The surface we are looking at is made of short stretches of helix and two loops, with exposed backbone lying beside a small nonpolar patch. It belongs to a DNA-directed RNA polymerase subunit alpha C-terminal domain-containing protein from Anaerolineaceae, and the binder covering it is a nanobody.

Here is the target: MQARQEYVESQKAREQERTSPNRPIADLNLGTRPTEALEKAGLTTVGQVLEKLAEGEAALLAIEGFGRQSLINLKKRLRQLGYSLPSAAEEITV

And here is the starting nanobody: QLQLVESGGGLVQAGGSMRLSCAASGTISSYGVGWHRQAPGKQRELVARIFVALTSYDDSVKGRFTISRDNTKNTVYLQMNSLKVEDTAVYYCAATYGGSRYPSVEDYSYWGQGTQVTVSS

Computed backbone of the complex, before any changes:
Amino acid sequence: MQARQEYVESQKAREQERTSPNRPIADLNLGTRPTEALEKAGLTTVGQVLEKLAEGEAALLAIEGFGRQSLINLKKRLRQLGYSLPSAAEEITV
Amino acid sequence: QLQLVESGGGLVQAGGSMRLSCAASGTISSYGVGWHRQAPGKQRELVARIFVALTSYDDSVKGRFTISRDNTKNTVYLQMNSLKVEDTAVYYCAATYGGSRYPSVEDYSYWGQGTQVTVSS
Repeated sequence: MQARQEYVESQKAREQERTSPNRPIADLNLGTRPTEALEKAGLTTVGQVLEKLAEGEAALLAIEGFGRQSLINLKKRLRQLGYSLPSAAEEITV
Repeated sequence: QLQLVESGGGLVQAGGSMRLSCAASGTISSYGVGWHRQAPGKQRELVARIFVALTSYDDSVKGRFTISRDNTKNTVYLQMNSLKVEDTAVYYCAATYGGSRYPSVEDYSYWGQGTQVTVSS
């Protein structure tokens, strides 16, 4: 009884954490260099990356070591994880 | 556990402005928050939502409504400009943890009691 209730509550917490803004950017699996570039710019959580993306894609592309391919990968991973993306952003396809 | 209380509704003339507030009983920074509305005889619909700095709007209000958040006050606002009679509804704020891309009404875990907005011609 109690173990089953704890299991159910644990599963709810995991579902809620899927799109948490506090997830480390390592969960995005962008590769070592793009991840280090974001960290050097002070962006260590998904929420911080989303804030920067909301300023416009140019704000991310201005980061040394984070280019167009990294941006494409970032947006793809965010979508795969289920995060919202800026509605006004120019959608980057392949 | 998270309690949401809306305020700021009332009667306003068409073309006018009104600001709604949604005060949360606790930290709201990790929540996606949406304003929804329900007009008489209609289904409740999402009007605007905010997650972190990301905002989105229903087409019917885009350019007229602005959602914003003050995390230090645990409050989300809906600034409504150029109001139309069609905007008349009960407005609800709702919250769910995280930033899911397309939450439906059923995905929101916490709801306020609603505030009436009436736009007269």

Every structure and change in binding I describe is computed, not measured. Numbering runs sequentially along each chain, without an antibody scheme. Each variant is made from the best nanobody so far, which I call the template.

## Variant 1: L54W and R101F

In silico, the affinity of the L54W, R101F variant falls far below the template's. The binder's L54, in CDR2, nestles among target L50, A54 and S84 through P86, while R101, in CDR3, lies against target R79 and S84. The variant has no reliable bound structure. Tryptophan may be too bulky here, but we cannot separate the two substitutions.

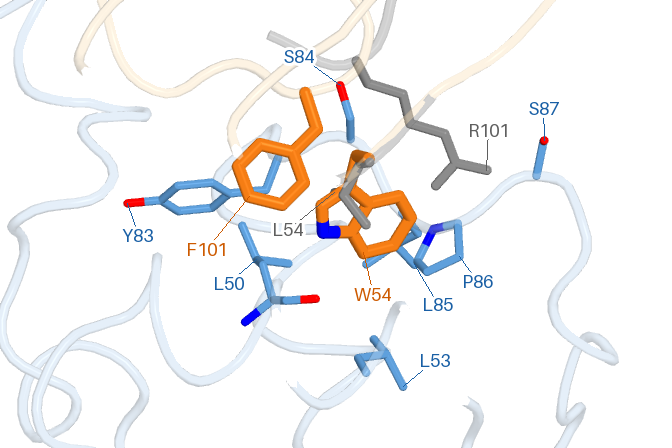
L54W and R101F laid onto the template's pose near target L50 and Y83 through S87, with old side chains gray, new ones orange and target residues blue. Dashes in these pictures mark polar contacts in a single prediction; the text counts only contacts that most of the models share.

## Variant 2: G98H and S100Q

It seems from the prediction that G98H and S100Q together are highly unfavorable to binding. In the template's CDR3, G98 grazes target Q16, T19 and S20, and S100 has a backbone hydrogen bond to target S84. The variant cannot be placed with confidence, perhaps because larger side chains hold the loop off the surface.

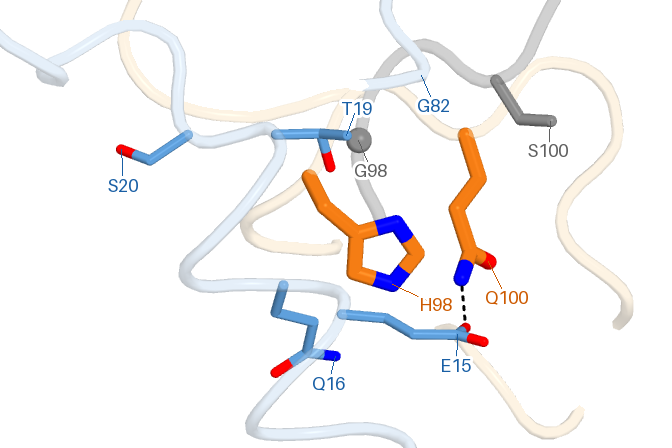
G98H and S100Q, with target E15, Q16, T19, S20 and G82.

## Variant 3: G98V

For G98V alone, the computed verdict is strongly affinity-reducing. Glycine's light touch on target Q16, T19 and S20 gives way to no dependable pose at all. Glycine fits tight spaces and allows unusual backbone angles, and either property could matter here.

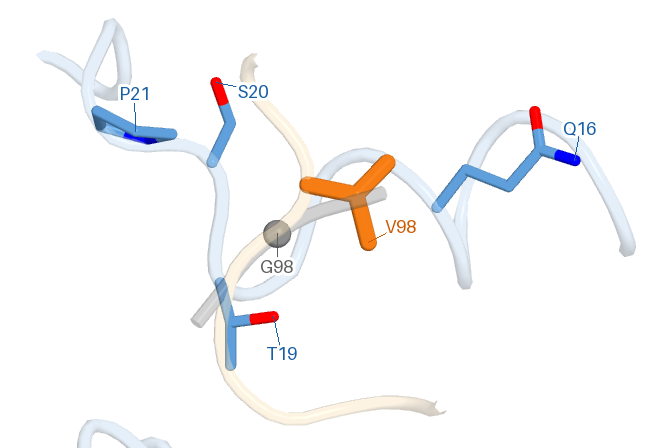
G98V beside target Q16, T19, S20 and P21.

## Variant 4: F51V and Y97T

Given F51V and Y97T, the variant is expected to fall far short of the template in binding. F51, in CDR2, rests on target P21 and L50. Y97, in CDR3, covers target Q16 and S20 and hydrogen-bonds to the latter. No convincing complex emerges, and removing both rings probably costs too much packing.

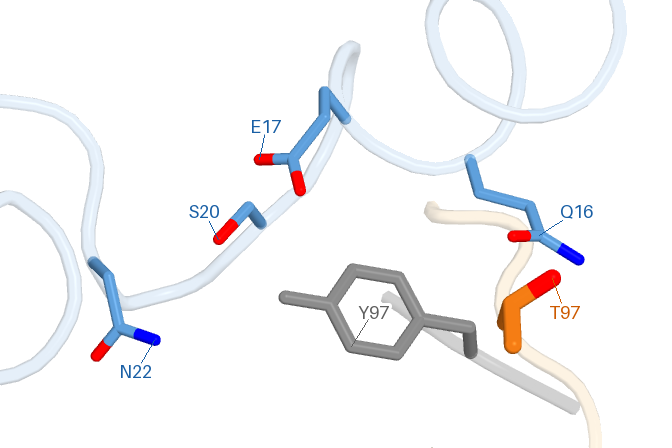
Y97T laid onto the template's pose, with target Q16, E17, S20 and N22.

## Variant 5: P103S

The binder is altered by P103S, and its predicted grip tightens. Neither proline nor serine at this CDR3 position keeps contact with the target. Elsewhere, binder G99 and S100 each lose a hydrogen bond to target S84, and binder R101 no longer sits near the like charge of target R79. Serine may let the loop settle differently and ease that repulsion, though the evidence is indirect. P103S joins the template.

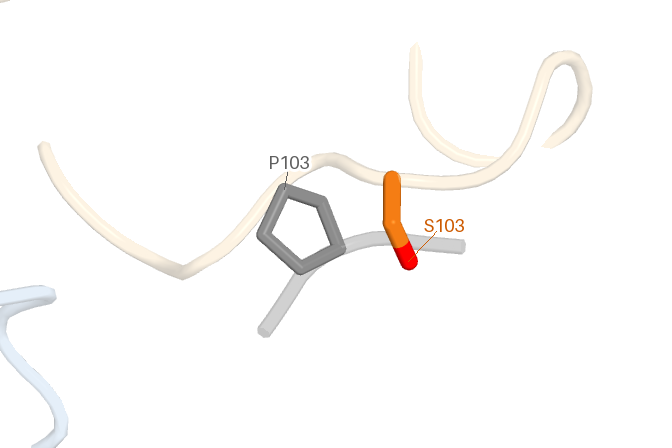
P103S, with no target residue close enough to draw.

## Variant 6: Y97L

With Y97L, computed affinity declines steeply relative to the template. Tyrosine offers target Q16 and S20 a flat ring, along with a hydrogen bond to S20, whereas leucine yields no trustworthy pose. I infer that hydrophobic bulk alone is not enough on this polar stretch.

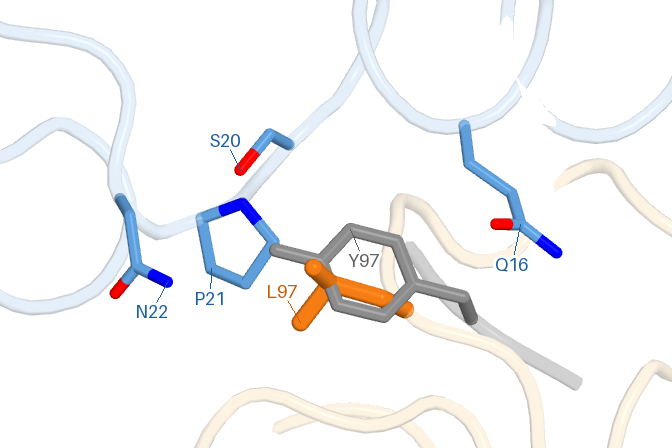
Y97L near target Q16, S20, P21 and N22.

## Variant 7: V52L

Placed in the template, V52L appears very unfavorable to modelled binding. This CDR2 valine leans on target E51, in a helix, and with leucine the binder's placement becomes uncertain. Leucine is only one carbon larger but branches farther out, so the fit may depend closely on shape.

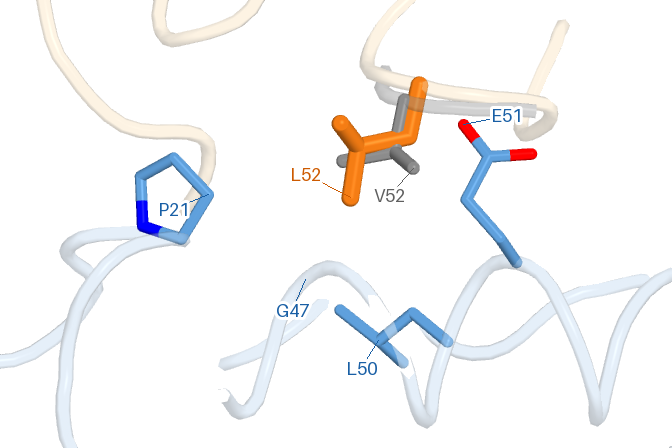
V52L with target P21, G47, L50 and E51.

## Variant 8: F51I and G99Y

F51I with G99Y is predicted to be sharply affinity-reducing. Binder F51 covers target P21 and L50, while binder G99 forms backbone-to-backbone hydrogen bonds with target T19 and S84. We have no reliable new contacts to inspect. The lost ring, crowding of that backbone pairing, or both could be responsible.

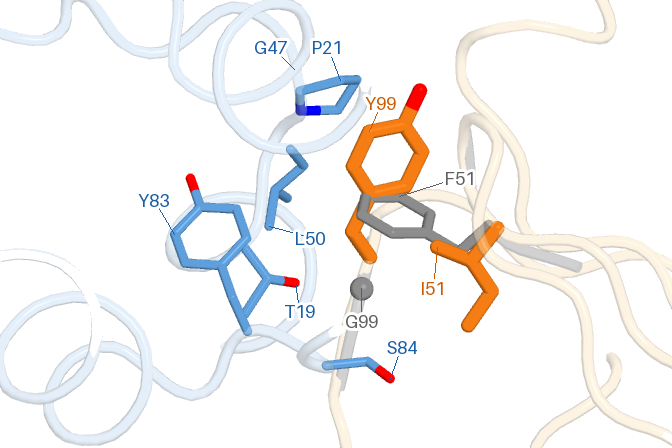
G99Y and F51I among target T19, P21, L50, Y83 and S84.

## Variant 9: Y102G

Given Y102G, we expect weaker binding than the template's. This CDR3 tyrosine only brushes target T19, and glycine makes no lasting contact. Its neighbors actually gain some: S100 meets target T19, and R101 reaches target K12 and forms a salt bridge with target E15. The contacts do not explain the decline, and the template stays as it is.

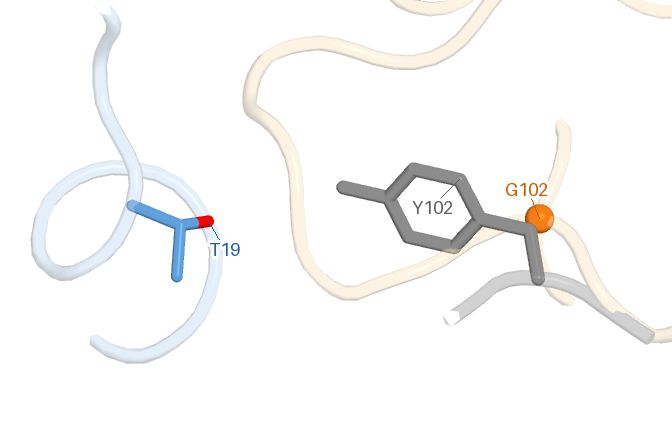
Y102G beside target T19.

## Variant 10: S109D

Now the binder takes S109D, and its modelled hold on the target strengthens. Serine, late in CDR3, hydrogen-bonds to target Q16. Aspartate keeps that bond and adds a salt bridge to target K12, a charge pairing that plausibly explains the gain. Binder V52 also picks up target L50, binder S100 hydrogen-bonds to target E15, and binder D107 gains a backbone hydrogen bond to target K12. We carry S109D forward.

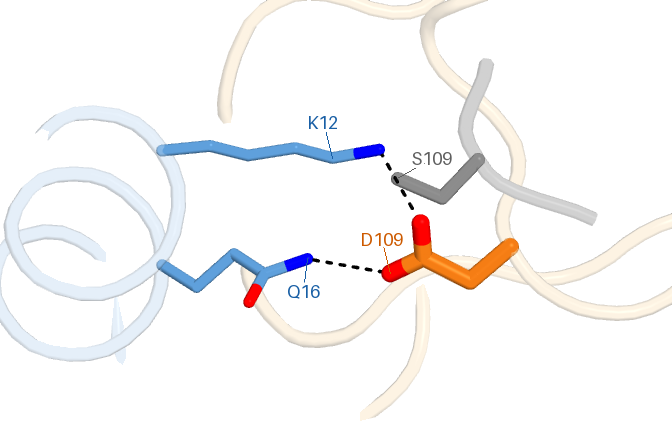
S109D with target K12 and Q16.

## Variant 11: T96L and E106W

In silico, T96L with E106W lowers affinity relative to the template. Both sit in CDR3. Threonine hydrogen-bonds to target Q16, while leucine merely rests against it. Binder position 106 skims target K12 either way. The lost bond may be the cost, despite a backbone bond gained between binder R101 and target G82, but neither substitution is tested alone.

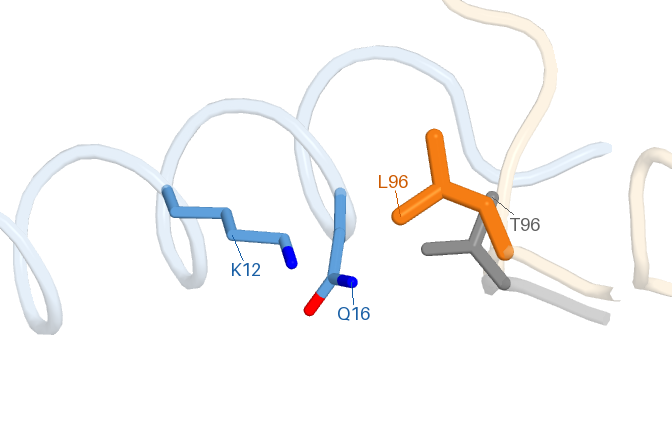
T96L with target K12 and Q16.

## Variant 12: S100G and Y102V

It seems that S100G and Y102V together are favorable to predicted binding. Binder S100 touches target E15 and T19 and hydrogen-bonds to E15, whereas glycine makes a backbone hydrogen bond to T19. Binder position 102 has no stable contact before or after, and binder V52 loses target L50. A more pliable loop may seat better, though the credit belongs to the pair. Both enter the template.

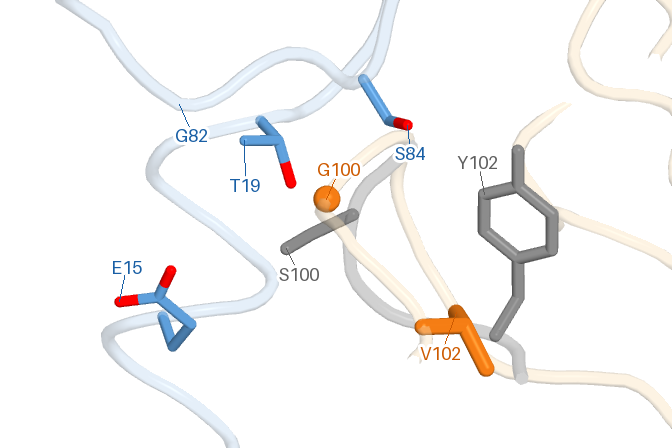
S100G and Y102V, with target E15, T19, G82 and S84.

## Variant 13: G98A

For G98A, the prediction reads strongly affinity-reducing. Glycine scarcely meets target Q16 and T19, yet adding just a methyl group leaves no credible complex. Together with the valine and histidine variants, this suggests that the position needs glycine's smallness or its backbone freedom.

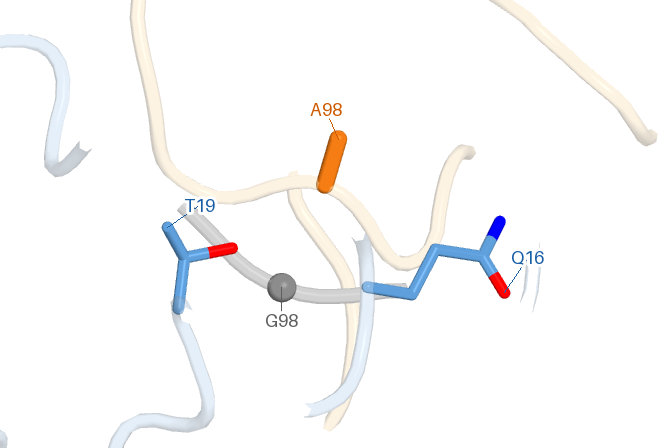
G98A laid onto the template's pose, beside target Q16 and T19.

## Variant 14: G99K and E106Y

With G99K and E106Y, the variant is expected to bind far less well than the template. Binder G99 pairs with the backbone of target T19 and S84, while binder E106 has no persistent contact. That makes the lysine my main suspect, but the new pose is uncertain and the substitutions come together.

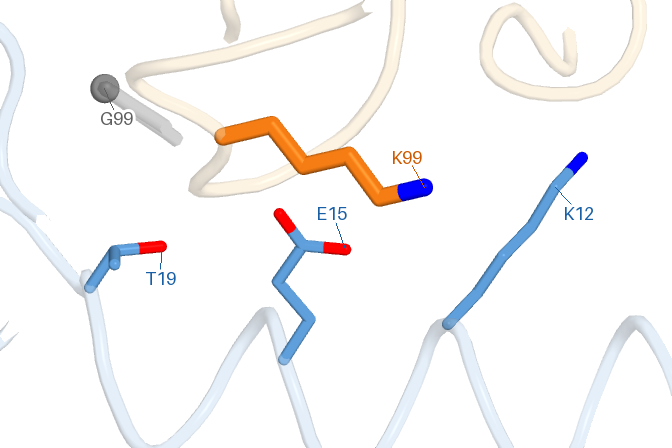
G99K near target K12, E15 and T19.

## Variant 15: G99V

The binder is altered by G99V, and its predicted grip loosens greatly. Here the position is isolated. Glycine bridges target T19 and S84, and valine gives no well-defined complex. A side chain probably obstructs the close approach those backbone bonds need, which also fits the tyrosine and lysine variants.

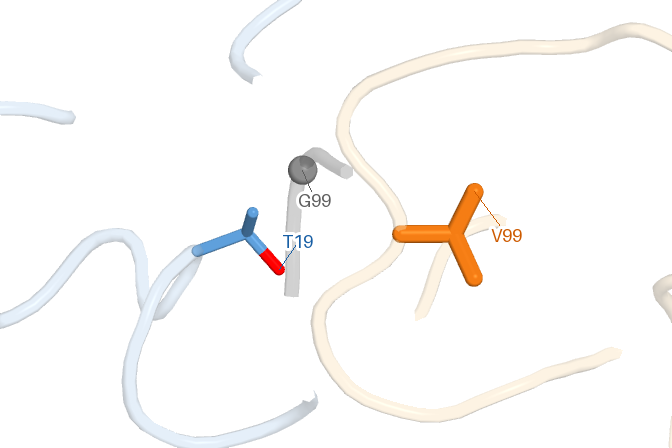
G99V beside target T19.

## Variant 16: S30N and T96L

With S30N and T96L, computed affinity drops below the template's. In CDR1, serine and asparagine both lie against target P21. Binder L96 again gives up the hydrogen bond to target Q16, now only grazing it and target K12. Both variants carrying T96L fare worse, which points toward that bond without proving its role.

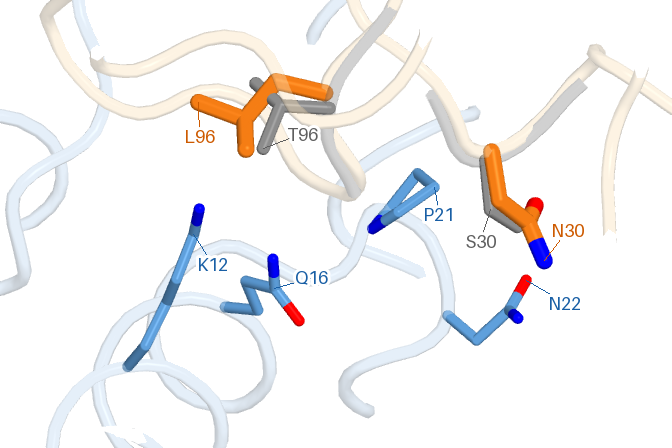
S30N and T96L, with target K12, Q16, P21 and N22.

## Variant 17: S30A and G99F

Placed in the template, S30A and G99F look deeply unfavorable to modelled binding. Binder S30 normally meets target P21, and binder G99 bonds to target T19 and S84, but the variant finds no secure pose. Given the G99V result, phenylalanine could well account for this, leaving alanine's effect unknown.

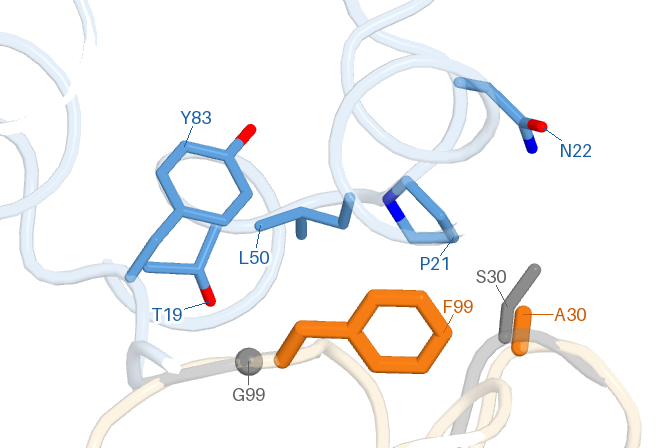
G99F and S30A, with target T19, P21, N22, L50 and Y83.

## What this target wants

The best design overall carries S100G, Y102V, P103S and S109D, and is predicted to bind far better than the start, with moderate confidence in its modelled interface.

Here is its sequence: QLQLVESGGGLVQAGGSMRLSCAASGTISSYGVGWHRQAPGKQRELVARIFVALTSYDDSVKGRFTISRDNTKNTVYLQMNSLKVEDTAVYYCAATYGGGRVSSVEDYDYWGQGTQVTVSS

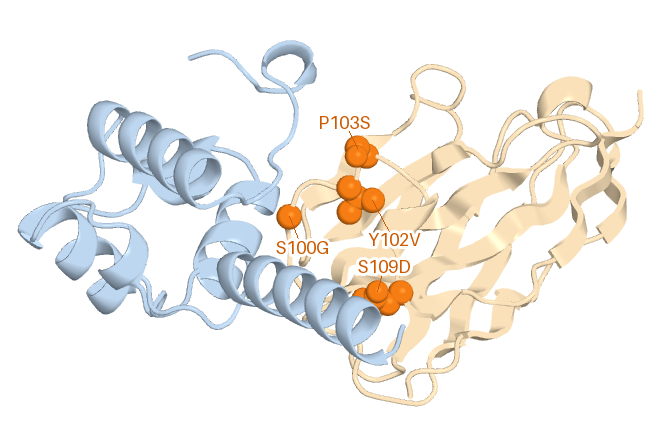
The whole final complex, target pale blue and binder pale orange, with side chains that differ from the start as orange spheres.

The predictions favor a CDR3 that brings its backbone right up to the target. That means glycine at 98, glycine at 99 to pair with target T19 and S84, and G100 in company with V102. They also prefer serine to proline at 103, away from direct contact.

Around that core they favor polar partners: binder Y97 on target Q16 and S20, probably T96 bonding to target Q16, and aspartate at 109 facing target K12 and Q16. CDR2 supplies nonpolar packing, with F51 on target P21, L50 and Y83, a compact V52 on target G47 and E51, and L54 on target L50 and A54. Binder S30 rests on target P21, and framework K62, never varied, forms a salt bridge with target E90.

The predictions argue against side chains at binder positions 98 and 99, leucine at 52 or 97, and glycine at 102. On the weaker evidence of paired substitutions, they also discourage shrinking F51, enlarging L54 or making T96 nonpolar.